Scientist: The target is a DUF1874 domain-containing protein from Bacillales: MKLALLNSLVMTGAGSYRAKELTLMEAKCLVRAYARVGDVESYIGHASTAIFLSSLLGIPVTVNRQRFRQHRNQPVVCFKLYDRVPEHKELHVQDLKTSAYAFFLLQKIE

The starting antibody Fv, numbered sequentially along each chain, is: VH: QVQLLESGGGLVQPGGSLRLSCAASGFTFSYYTMSWVRQAPGKGLEWVSGIDSDGDIPYYADSVKGRFTISRDNSKNTLYLQMNSLRAEDTAVYYCARDPFPFIPTFIFDYWGQGTLVTVSS VL: QSVLTQPPSASGTPGQRVTISCSGSSSNIGFDGVSWYQQLPGTAPKLLIYKDNKRASGVPDRFSGSKSGTSASLAISGLQSEDEADYYCSAWDDKTSSAVFGGGTKLTVL

Co-folded model of the target and the binder:
Amino acid sequence: MKLALLNSLVMTGAGSYRAKELTLMEAKCLVRAYARVGDVESYIGHASTAIFLSSLLGIPVTVNRQRFRQHRNQPVVCFKLYDRVPEHKELHVQDLKTSAYAFFLLQKIE
Amino acid sequence: QVQLLESGGGLVQPGGSLRLSCAASGFTFSYYTMSWVRQAPGKGLEWVSGIDSDGDIPYYADSVKGRFTISRDNSKNTLYLQMNSLRAEDTAVYYCARDPFPFIPTFIFDYWGQGTLVTVSS
Amino acid sequence: QSVLTQPPSASGTPGQRVTISCSGSSSNIGFDGVSWYQQLPGTAPKLLIYKDNKRASGVPDRFSGSKSGTSASLAISGLQSEDEADYYCSAWDDKTSSAVFGGGTKLTVL
């Protein structure tokens, strides 16, 4: 099955799921492995998120607003951006790397 | 260089036990699903068992369920197979094999060890 | 009885094209990707093809794979004497939650 990219940690259907938080390096390793064989599908709905993810993951991430429903055994990588700069005057790339976002591997068990 | 080195095979009587080990090197072991695949003398390949990258989710062929236990120690880069209640039909070369997709069990086997022979005979 | 069915033998002459079939069901080949392995005498298996038609690293392009419905095929063009080996197809079977292999095909180069 192809790997899907989402911009939220969401269950898209009834069932049992397992979620694993990934470091940036783990997410990059996983996504690039599938990208090498053309098996990454983006469900990222906003261009700004797609550009940011393309830079973080080192692969082209396209915009796609179509509905996604996860199948059993289909891998899903979820990106979540936190709004967590309470004294937000300047946003540095380093600050984004340490605390601004997370990646999750979401697997549908049943 | 990815290397997989099996050990622990030998001669055992029916009903006996053996523990196989597979030492892994040349890759980040904790990223990858691992499996055991066996081949009886003069016969084809049979998948035996697999385990996810964290060691949390084991998989077993029906022929070995309840008798074999797969495990891994990611701190030692080692995969294990505990084989109990051995039968003559368990006689085979046992291969350690790596799944190439990080964190995702796909049961594709891109690297194999040389195998270790298990003989179950009276 | 292998879950996946292969002919027990195949043969060809140097320079010719041979194909090896693999027949399964909707729970395995029809559900997920097919892999092909080569086993030279006295050696461990080697991955040739995965995800139906993707060549593993270092595998010559004269090896190719295809799938239609619940059947798969390995094709070897420009047959060479070193291609004499046993060939196995493999897939995940979702019904039994297990990996399955074909019974193997012994290829003879005449």
């Amino acid at each position: 099955m192809k790997l899907a990219l989402l911009n939220s940690l969401v269950m898209t259907g009834a069932g049992s799921y397992r979620a694993k938080e990934l470091t940036l390096m783990e997410a990059k390793c996983l996504v690039r492995a599938y990208a090498r064989v053309g098996d990454v599908e983006s469900y990222i709905g906003h261009a700004s998120t797609a550009i940011f993810l393309s830079s973080l993951l080192g692969i082209p991430v396209t915009v796609n607003r179509q509905r996604f429903r996860q199948h059993r055994n289909q891998p899903v990588v979820c990106f979540k951006l936190y709004d967590r700069v309470p004294e937000h005057k300047e946003l540095h790339v380093q600050d984004l790397k340490t605390s601004a976002y997370a990646f999750f591997l979401l697997q549908k068990i049943e | 260089q990815v290397q997989l080195l099996e050990s622990g095979g030998g001669l055992v009587q029916p009903g006996g036990s053996l523990r196989l080990s597979c030492a892994a090197s040349g890759f980040t072991f904790s990223y990858y699903t691992m499996s055991w695949v066996r081949q009886a003398p003069g016969k084809g390949l049979e998948w035996v068992s697999g385990i996810d990258s964290d060691g949390d989710i084991p998989y077993y062929a029906d022929s070995v369920k309840g008798r074999f236990t797969i495990s891994r120690d990611n701190s030692k880069n080692t995969l294990y197979l505990q084989m109990n209640s051995l039968r003559a039909e368990d006689t085979a070369v046992y291969y350690c094999a790596r799944d190439p997709f990080p964190f995702i069990p796909t049961f594709i086997f891109d690297y194999w060890g040389q195998g270790t022979l298990v003989t179950v005979s009276s | 009885q292998s879950v996946l069915t292969q002919p027990p033998s195949a043969s060809g002459t140097p320079g010719q094209r041979v194909t090896i079939s693999c027949s399964g069901s909707s729970s395995n080949i029809g559900f997920d990707g097919v892999s092909w392995y080569q086993q030279l005498p006295g050696t461990a298996p080697k991955l040739l093809i995965y995800k139906d038609n993707k060549r593993a690293s270092g595998v010559p392009d004269r090896f190719s794979g295809s799938k239609s419905g619940t059947s798969a095929s390995l094709a070897i063009s420009g047959l060479q004497s070193e291609d004499e080996a046993d060939y196995y197809c493999s897939a995940w079977d979702d019904k039994t939650s297990s990996a399955v292999f074909g019974g193997g095909t012994k290829l003879t180069v005449l």

Colleague: The structures, and every verdict on whether binding rises, falls or holds, are computed rather than measured.

Scientist: Heavy-chain I104 rests against target Y34, P75 and L105. Does binding survive I104->P intact?

Colleague: No, it is predicted to weaken sharply. No reliable bound arrangement emerges, so the new contacts are unknown. Proline restricts the backbone and may distort this loop, CDR-H3.

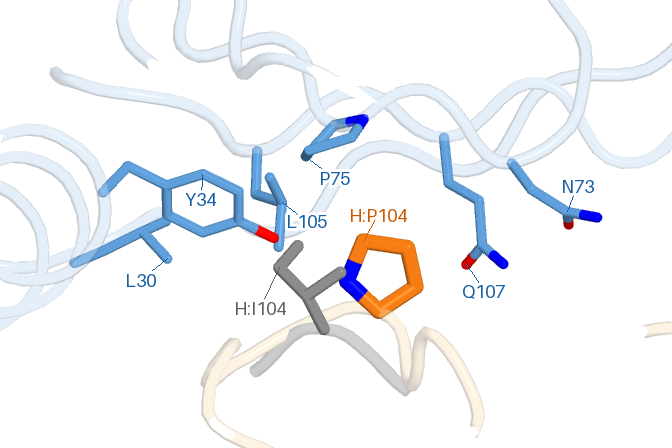
Heavy-chain I104->P near target Y34, P75 and L105, with the old side chain gray, the new one orange and target residues blue. Here and below, any dashes link polar atoms that lie close in one sampled model; the description keeps to bonds found in a majority of the models.

Scientist: At that same patch, would heavy-chain I104->V make the binder better?

Colleague: Probably, yes; predicted binding improves, and this becomes the working design. Valine touches target L30, P75 and L105. Light-chain F31 also gains contact with target N73, and light-chain D32 hydrogen-bonds to the target M1 backbone. A smaller side chain that stays branched and hydrophobic may let the surfaces settle together.

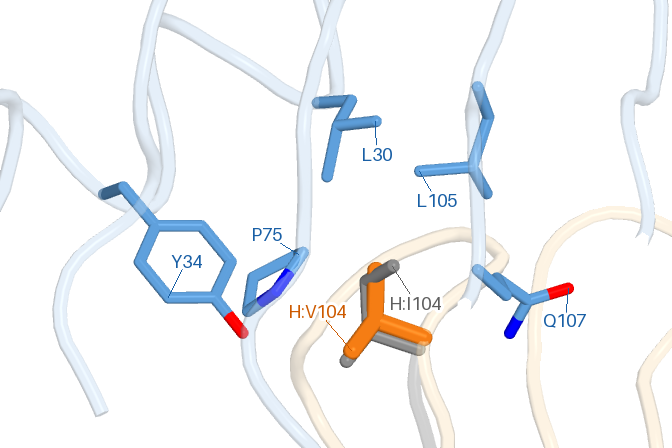
Heavy-chain I104->V among target L30, Y34, P75 and L105.

Scientist: Heavy-chain D54 forms a salt bridge with target K20. Does D54->G impair binding?

Colleague: No, predicted binding is left about intact, and the working design keeps D54. Glycine makes no lasting contact, so the bridge seems to contribute little, perhaps because water serves both charges nearly as well.

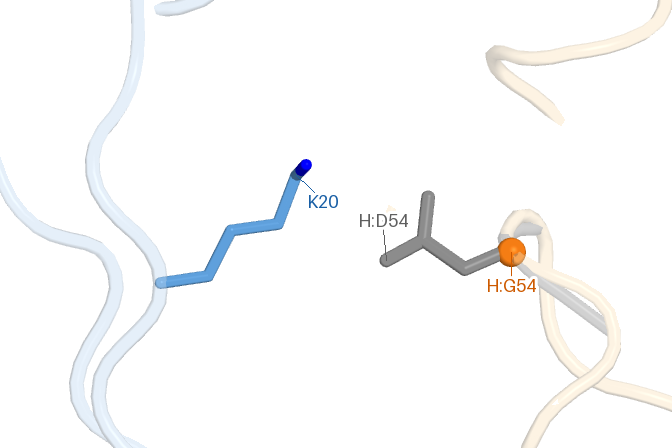
Heavy-chain D54->G beside target K20.

Scientist: Light-chain K51 hydrogen-bonds to the target M1 backbone and pairs with target D39. Would ordering K51->F give me a better binder?

Colleague: No, a much worse one is predicted. Phenylalanine lies against target Y34 but makes neither polar interaction, and light-chain D32 also loses its bond to M1. Light-chain K54 takes over the salt bridge to D39, apparently without compensating. This spot seems to need lysine's charge and hydrogen bonding.

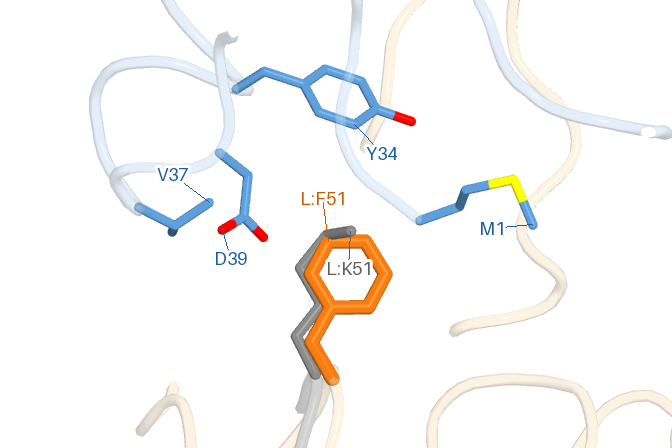
Light-chain K51->F with target M1, Y34, V37 and D39.

Scientist: Heavy-chain F103 lies against target K20, L22, E26 and L30. If F103->G were adopted, would it be worth keeping?

Colleague: No, computed binding declines steeply, and the antibody cannot be placed with confidence. Glycine probably both removes a broad packing surface and loosens the loop.

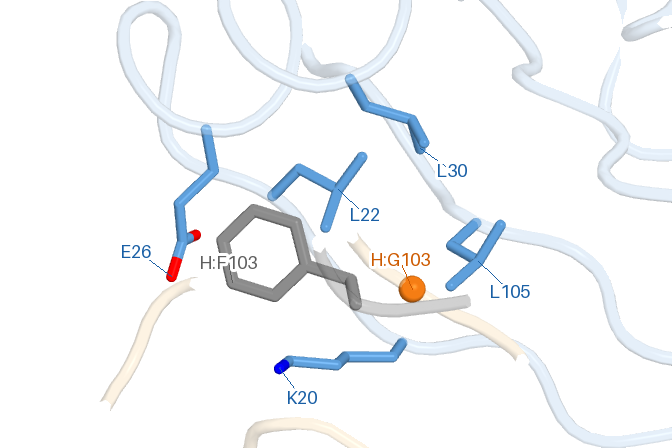
Heavy-chain F103->G among target K20, L22, E26 and L30.

Scientist: Heavy-chain F101 sits on A33 and Y34 in a target helix. Does F101->V render the binder less effective?

Colleague: Yes, far less effective in the predictions. Valine keeps Y34 but loses A33, while light-chain F31 and D32 lose their contacts with target N73 and M1. It is likely too short to cover the helix as the ring does.

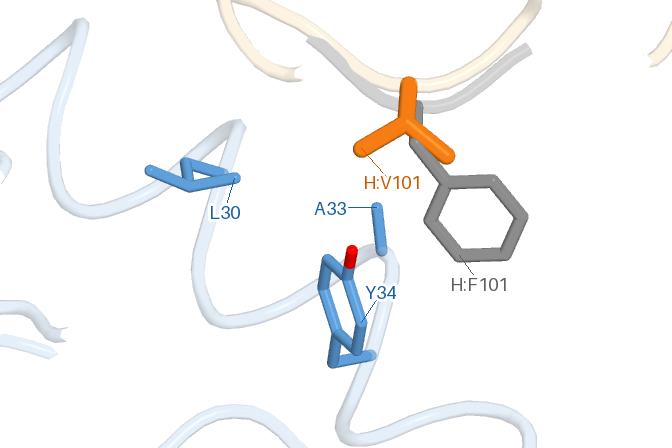
Heavy-chain F101->V near target L30, A33 and Y34.

Scientist: Light-chain D94 makes a salt bridge with target R72. Does binding survive D94->Y intact?

Colleague: No, it is expected to weaken. Tyrosine only grazes R72, heavy-chain F103 loses target K20, and light-chain D32 loses its bond to target M1. Either the missing charge or the added bulk could be responsible.

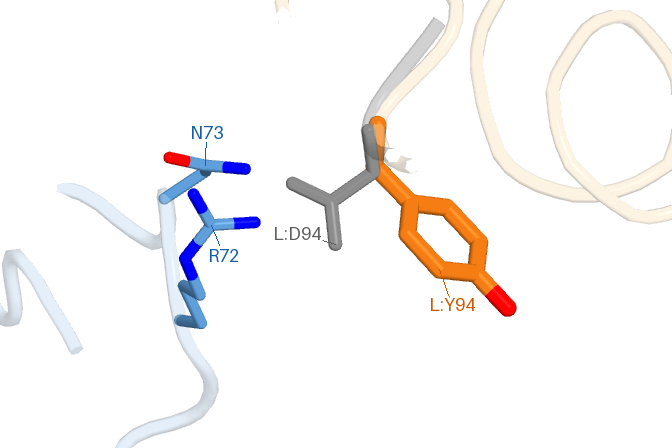
Light-chain D94->Y beside target R72 and N73.

Scientist: Would replacing that same bridging aspartate with glycine, light-chain D94->G, make the binder better?

Colleague: Probably not; modelled binding looks unchanged. Glycine hardly reaches target R72. Light-chain D32 again loses its bond, while light-chain K54 gains one to the target V37 backbone. The salt bridge appears dispensable, which points to bulk as tyrosine's problem.

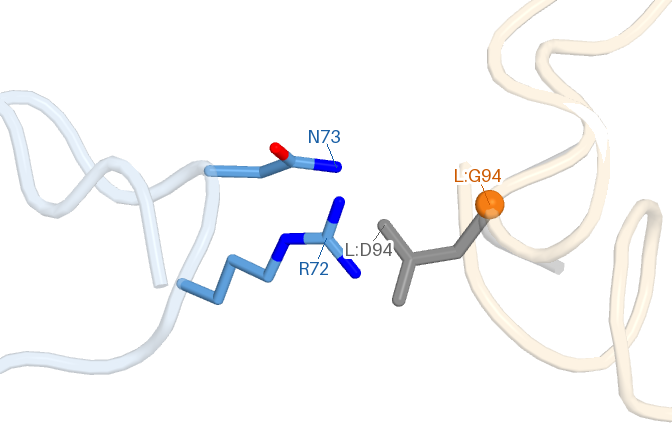
Light-chain D94->G beside target R72 and N73.

Scientist: Heavy-chain T106 just brushes target Y34. Does T106->L impair binding?

Colleague: No, binding is predicted to hold level, so threonine stays. Leucine is just as marginal against Y34. Heavy-chain F101 gains target V37, and light-chain D32 loses its bond to target M1. The position seems too peripheral for extra hydrophobic surface to help.

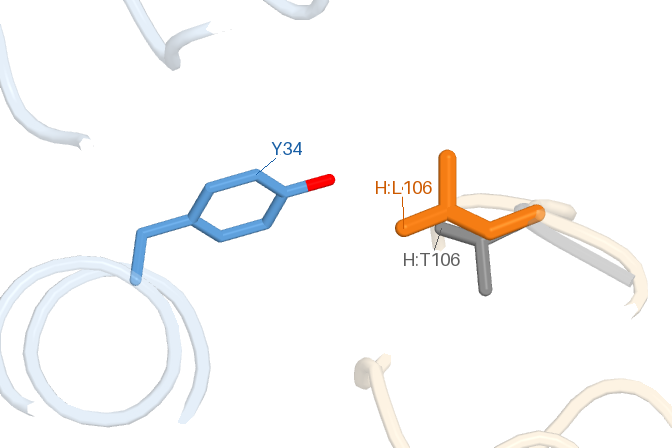
Heavy-chain T106->L near target Y34.

Scientist: Heavy-chain I57 leans on target R18. Would ordering I57->Y give me a better binder than I have now?

Colleague: No, the prediction is a far worse binder. The antibody docks differently, with tyrosine against target A33, Y34 and V37 and hydrogen-bonded to target D39. The ring may not fit the original arrangement, and its new contacts apparently do not make up for leaving it.

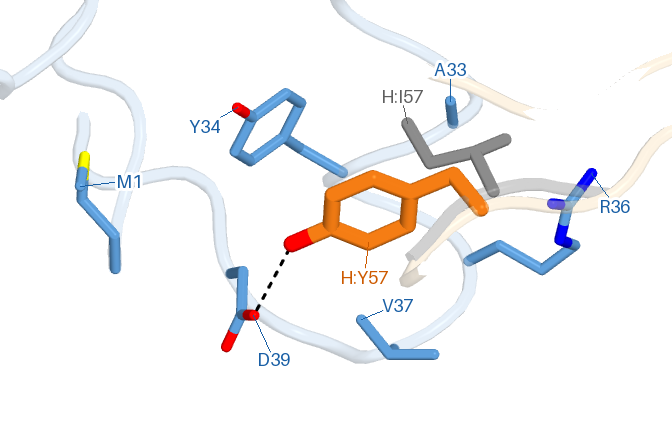
Heavy-chain I57->Y near target A33, Y34, V37 and D39, with the old binder laid onto the new pose.

Scientist: Back at the aspartate that pairs with target R72, would light-chain D94->S be worth keeping?

Colleague: Not especially; computed binding barely changes. Serine has little contact with R72. As with glycine, a small neutral residue seems able to stand in for the charge.

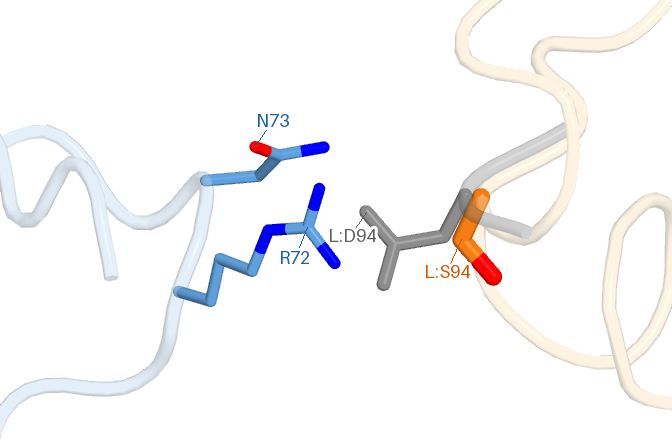
Light-chain D94->S beside target R72 and N73.

Scientist: Does heavy-chain F101->L, replacing the ring on target A33 and Y34, render the binder less effective?

Colleague: Yes, predicted binding is much poorer, with no trustworthy complex to inspect. Taken with valine, this suggests that hydrophobicity alone is insufficient, and that the ring's size or flat shape matters.

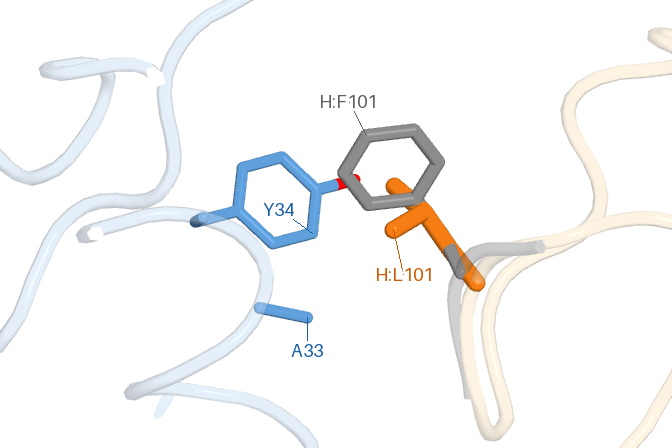
Heavy-chain F101->L near target A33 and Y34.

Scientist: Does binding survive light-chain D94->W, with tryptophan replacing the salt-bridge partner of target R72?

Colleague: No, it is predicted to weaken greatly, and the docking becomes uncertain. The series suggests a size limit: glycine and serine are tolerated, tyrosine hurts, and tryptophan hurts more.

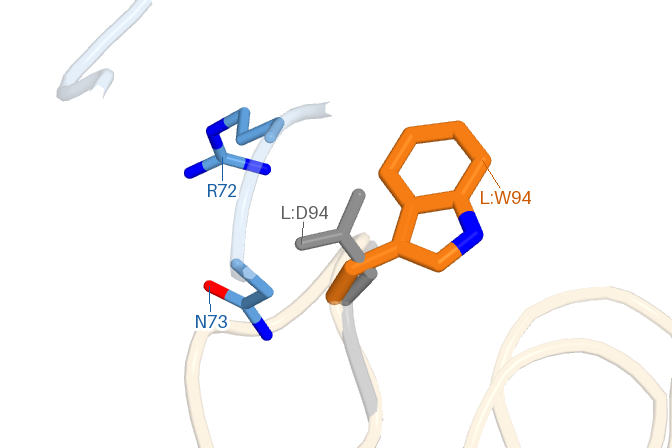
Light-chain D94->W near target R72 and N73, with the variant laid onto the earlier design's pose.

Scientist: Light-chain F31 touches target N73. Would F31->Y make the binder better?

Colleague: Probably, yes; modelled binding improves, and the substitution joins heavy-chain V104 in the working design. Tyrosine rests on target M1 and hydrogen-bonds to target N73 and the backbone of target R72. The added hydroxyl likely anchors this polar loop while the ring still provides packing.

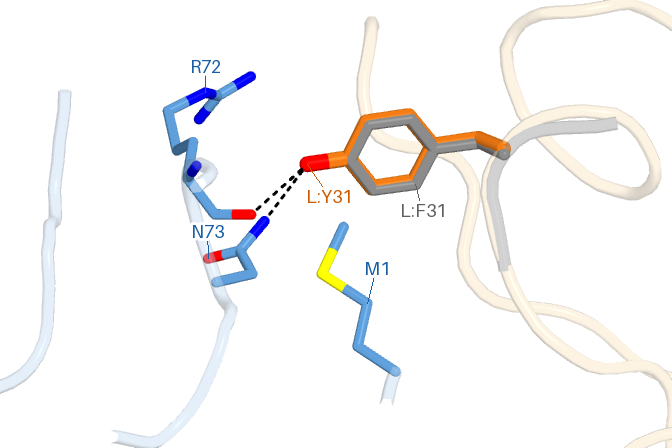
Light-chain F31->Y with target M1, R72 and N73.

Scientist: Light-chain W92 makes only glancing contact with target N73. Does W92->L impair binding?

Colleague: No, expected binding is about the same, and tryptophan stays. Leucine and light-chain Y31 both settle against N73, while heavy-chain D52 loses a salt bridge to target R18. The gains and the loss may cancel.

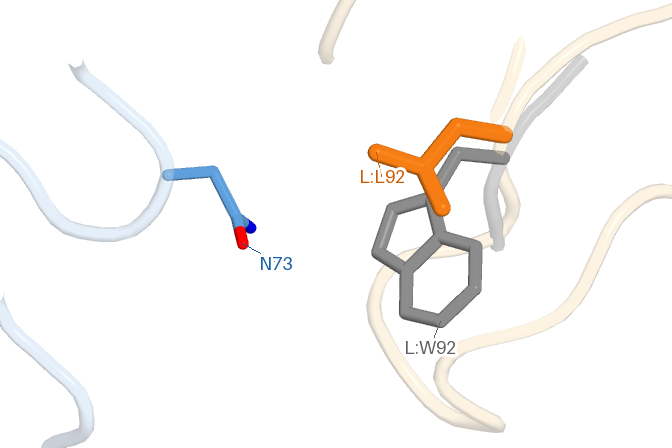
Light-chain W92->L beside target N73.

Scientist: Heavy-chain D54 still pairs with target K20. Would ordering D54->W give me a better binder?

Colleague: Yes, a better binder is predicted, and it becomes the working design. Tryptophan spreads across target strand residues R18, K20 and L105. Heavy-chain D56 picks up a salt bridge to K20, while heavy-chain F103 loses contact with that lysine. Since removing the aspartate with glycine makes little difference, the gain probably comes from the ring covering leucine and the hydrocarbon stems of arginine and lysine.

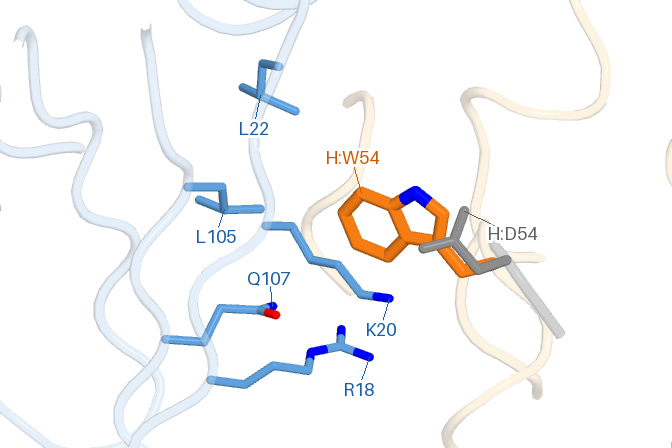
Heavy-chain D54->W with target R18, K20 and L105.

Scientist: Which variant is best overall?

Colleague: The one with heavy-chain D54->W/I104->V and light-chain F31->Y. It is predicted to bind far better than the start, with a confidently modelled interface: VH: QVQLLESGGGLVQPGGSLRLSCAASGFTFSYYTMSWVRQAPGKGLEWVSGIDSWGDIPYYADSVKGRFTISRDNSKNTLYLQMNSLRAEDTAVYYCARDPFPFVPTFIFDYWGQGTLVTVSS VL: QSVLTQPPSASGTPGQRVTISCSGSSSNIGYDGVSWYQQLPGTAPKLLIYKDNKRASGVPDRFSGSKSGTSASLAISGLQSEDEADYYCSAWDDKTSSAVFGGGTKLTVL

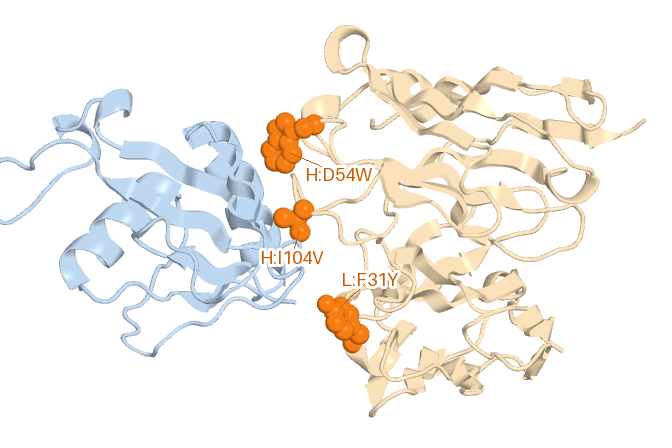
The whole final complex, with the target pale blue, the binder pale orange and the side chains that differ from the start as orange spheres.

Scientist: So what does this target want from a binder?

Colleague: The predictions favor a hydrophobic CDR-H3 against the target surface around L30, A33 and Y34. That means phenylalanine at heavy-chain 101 and 103, and a compact, branched valine at 104, facing target P75 and L105. Around this core they favor tryptophan at heavy-chain 54 over target R18 and K20, with acidic neighbors to meet those charges, and isoleucine at heavy-chain 57. On the other side they favor tyrosine at light-chain 31 to hydrogen-bond with target R72 and N73, and lysine at light-chain 51 for target D39 and the M1 backbone.

They disfavor shrinking either core phenylalanine, proline at heavy-chain 104, and the aromatic substitutions tried at heavy-chain 57 and light-chain 51 and 94. The original salt bridges at heavy-chain 54 and light-chain 94 look expendable, but only the first position welcomes a large ring; the second is best kept small.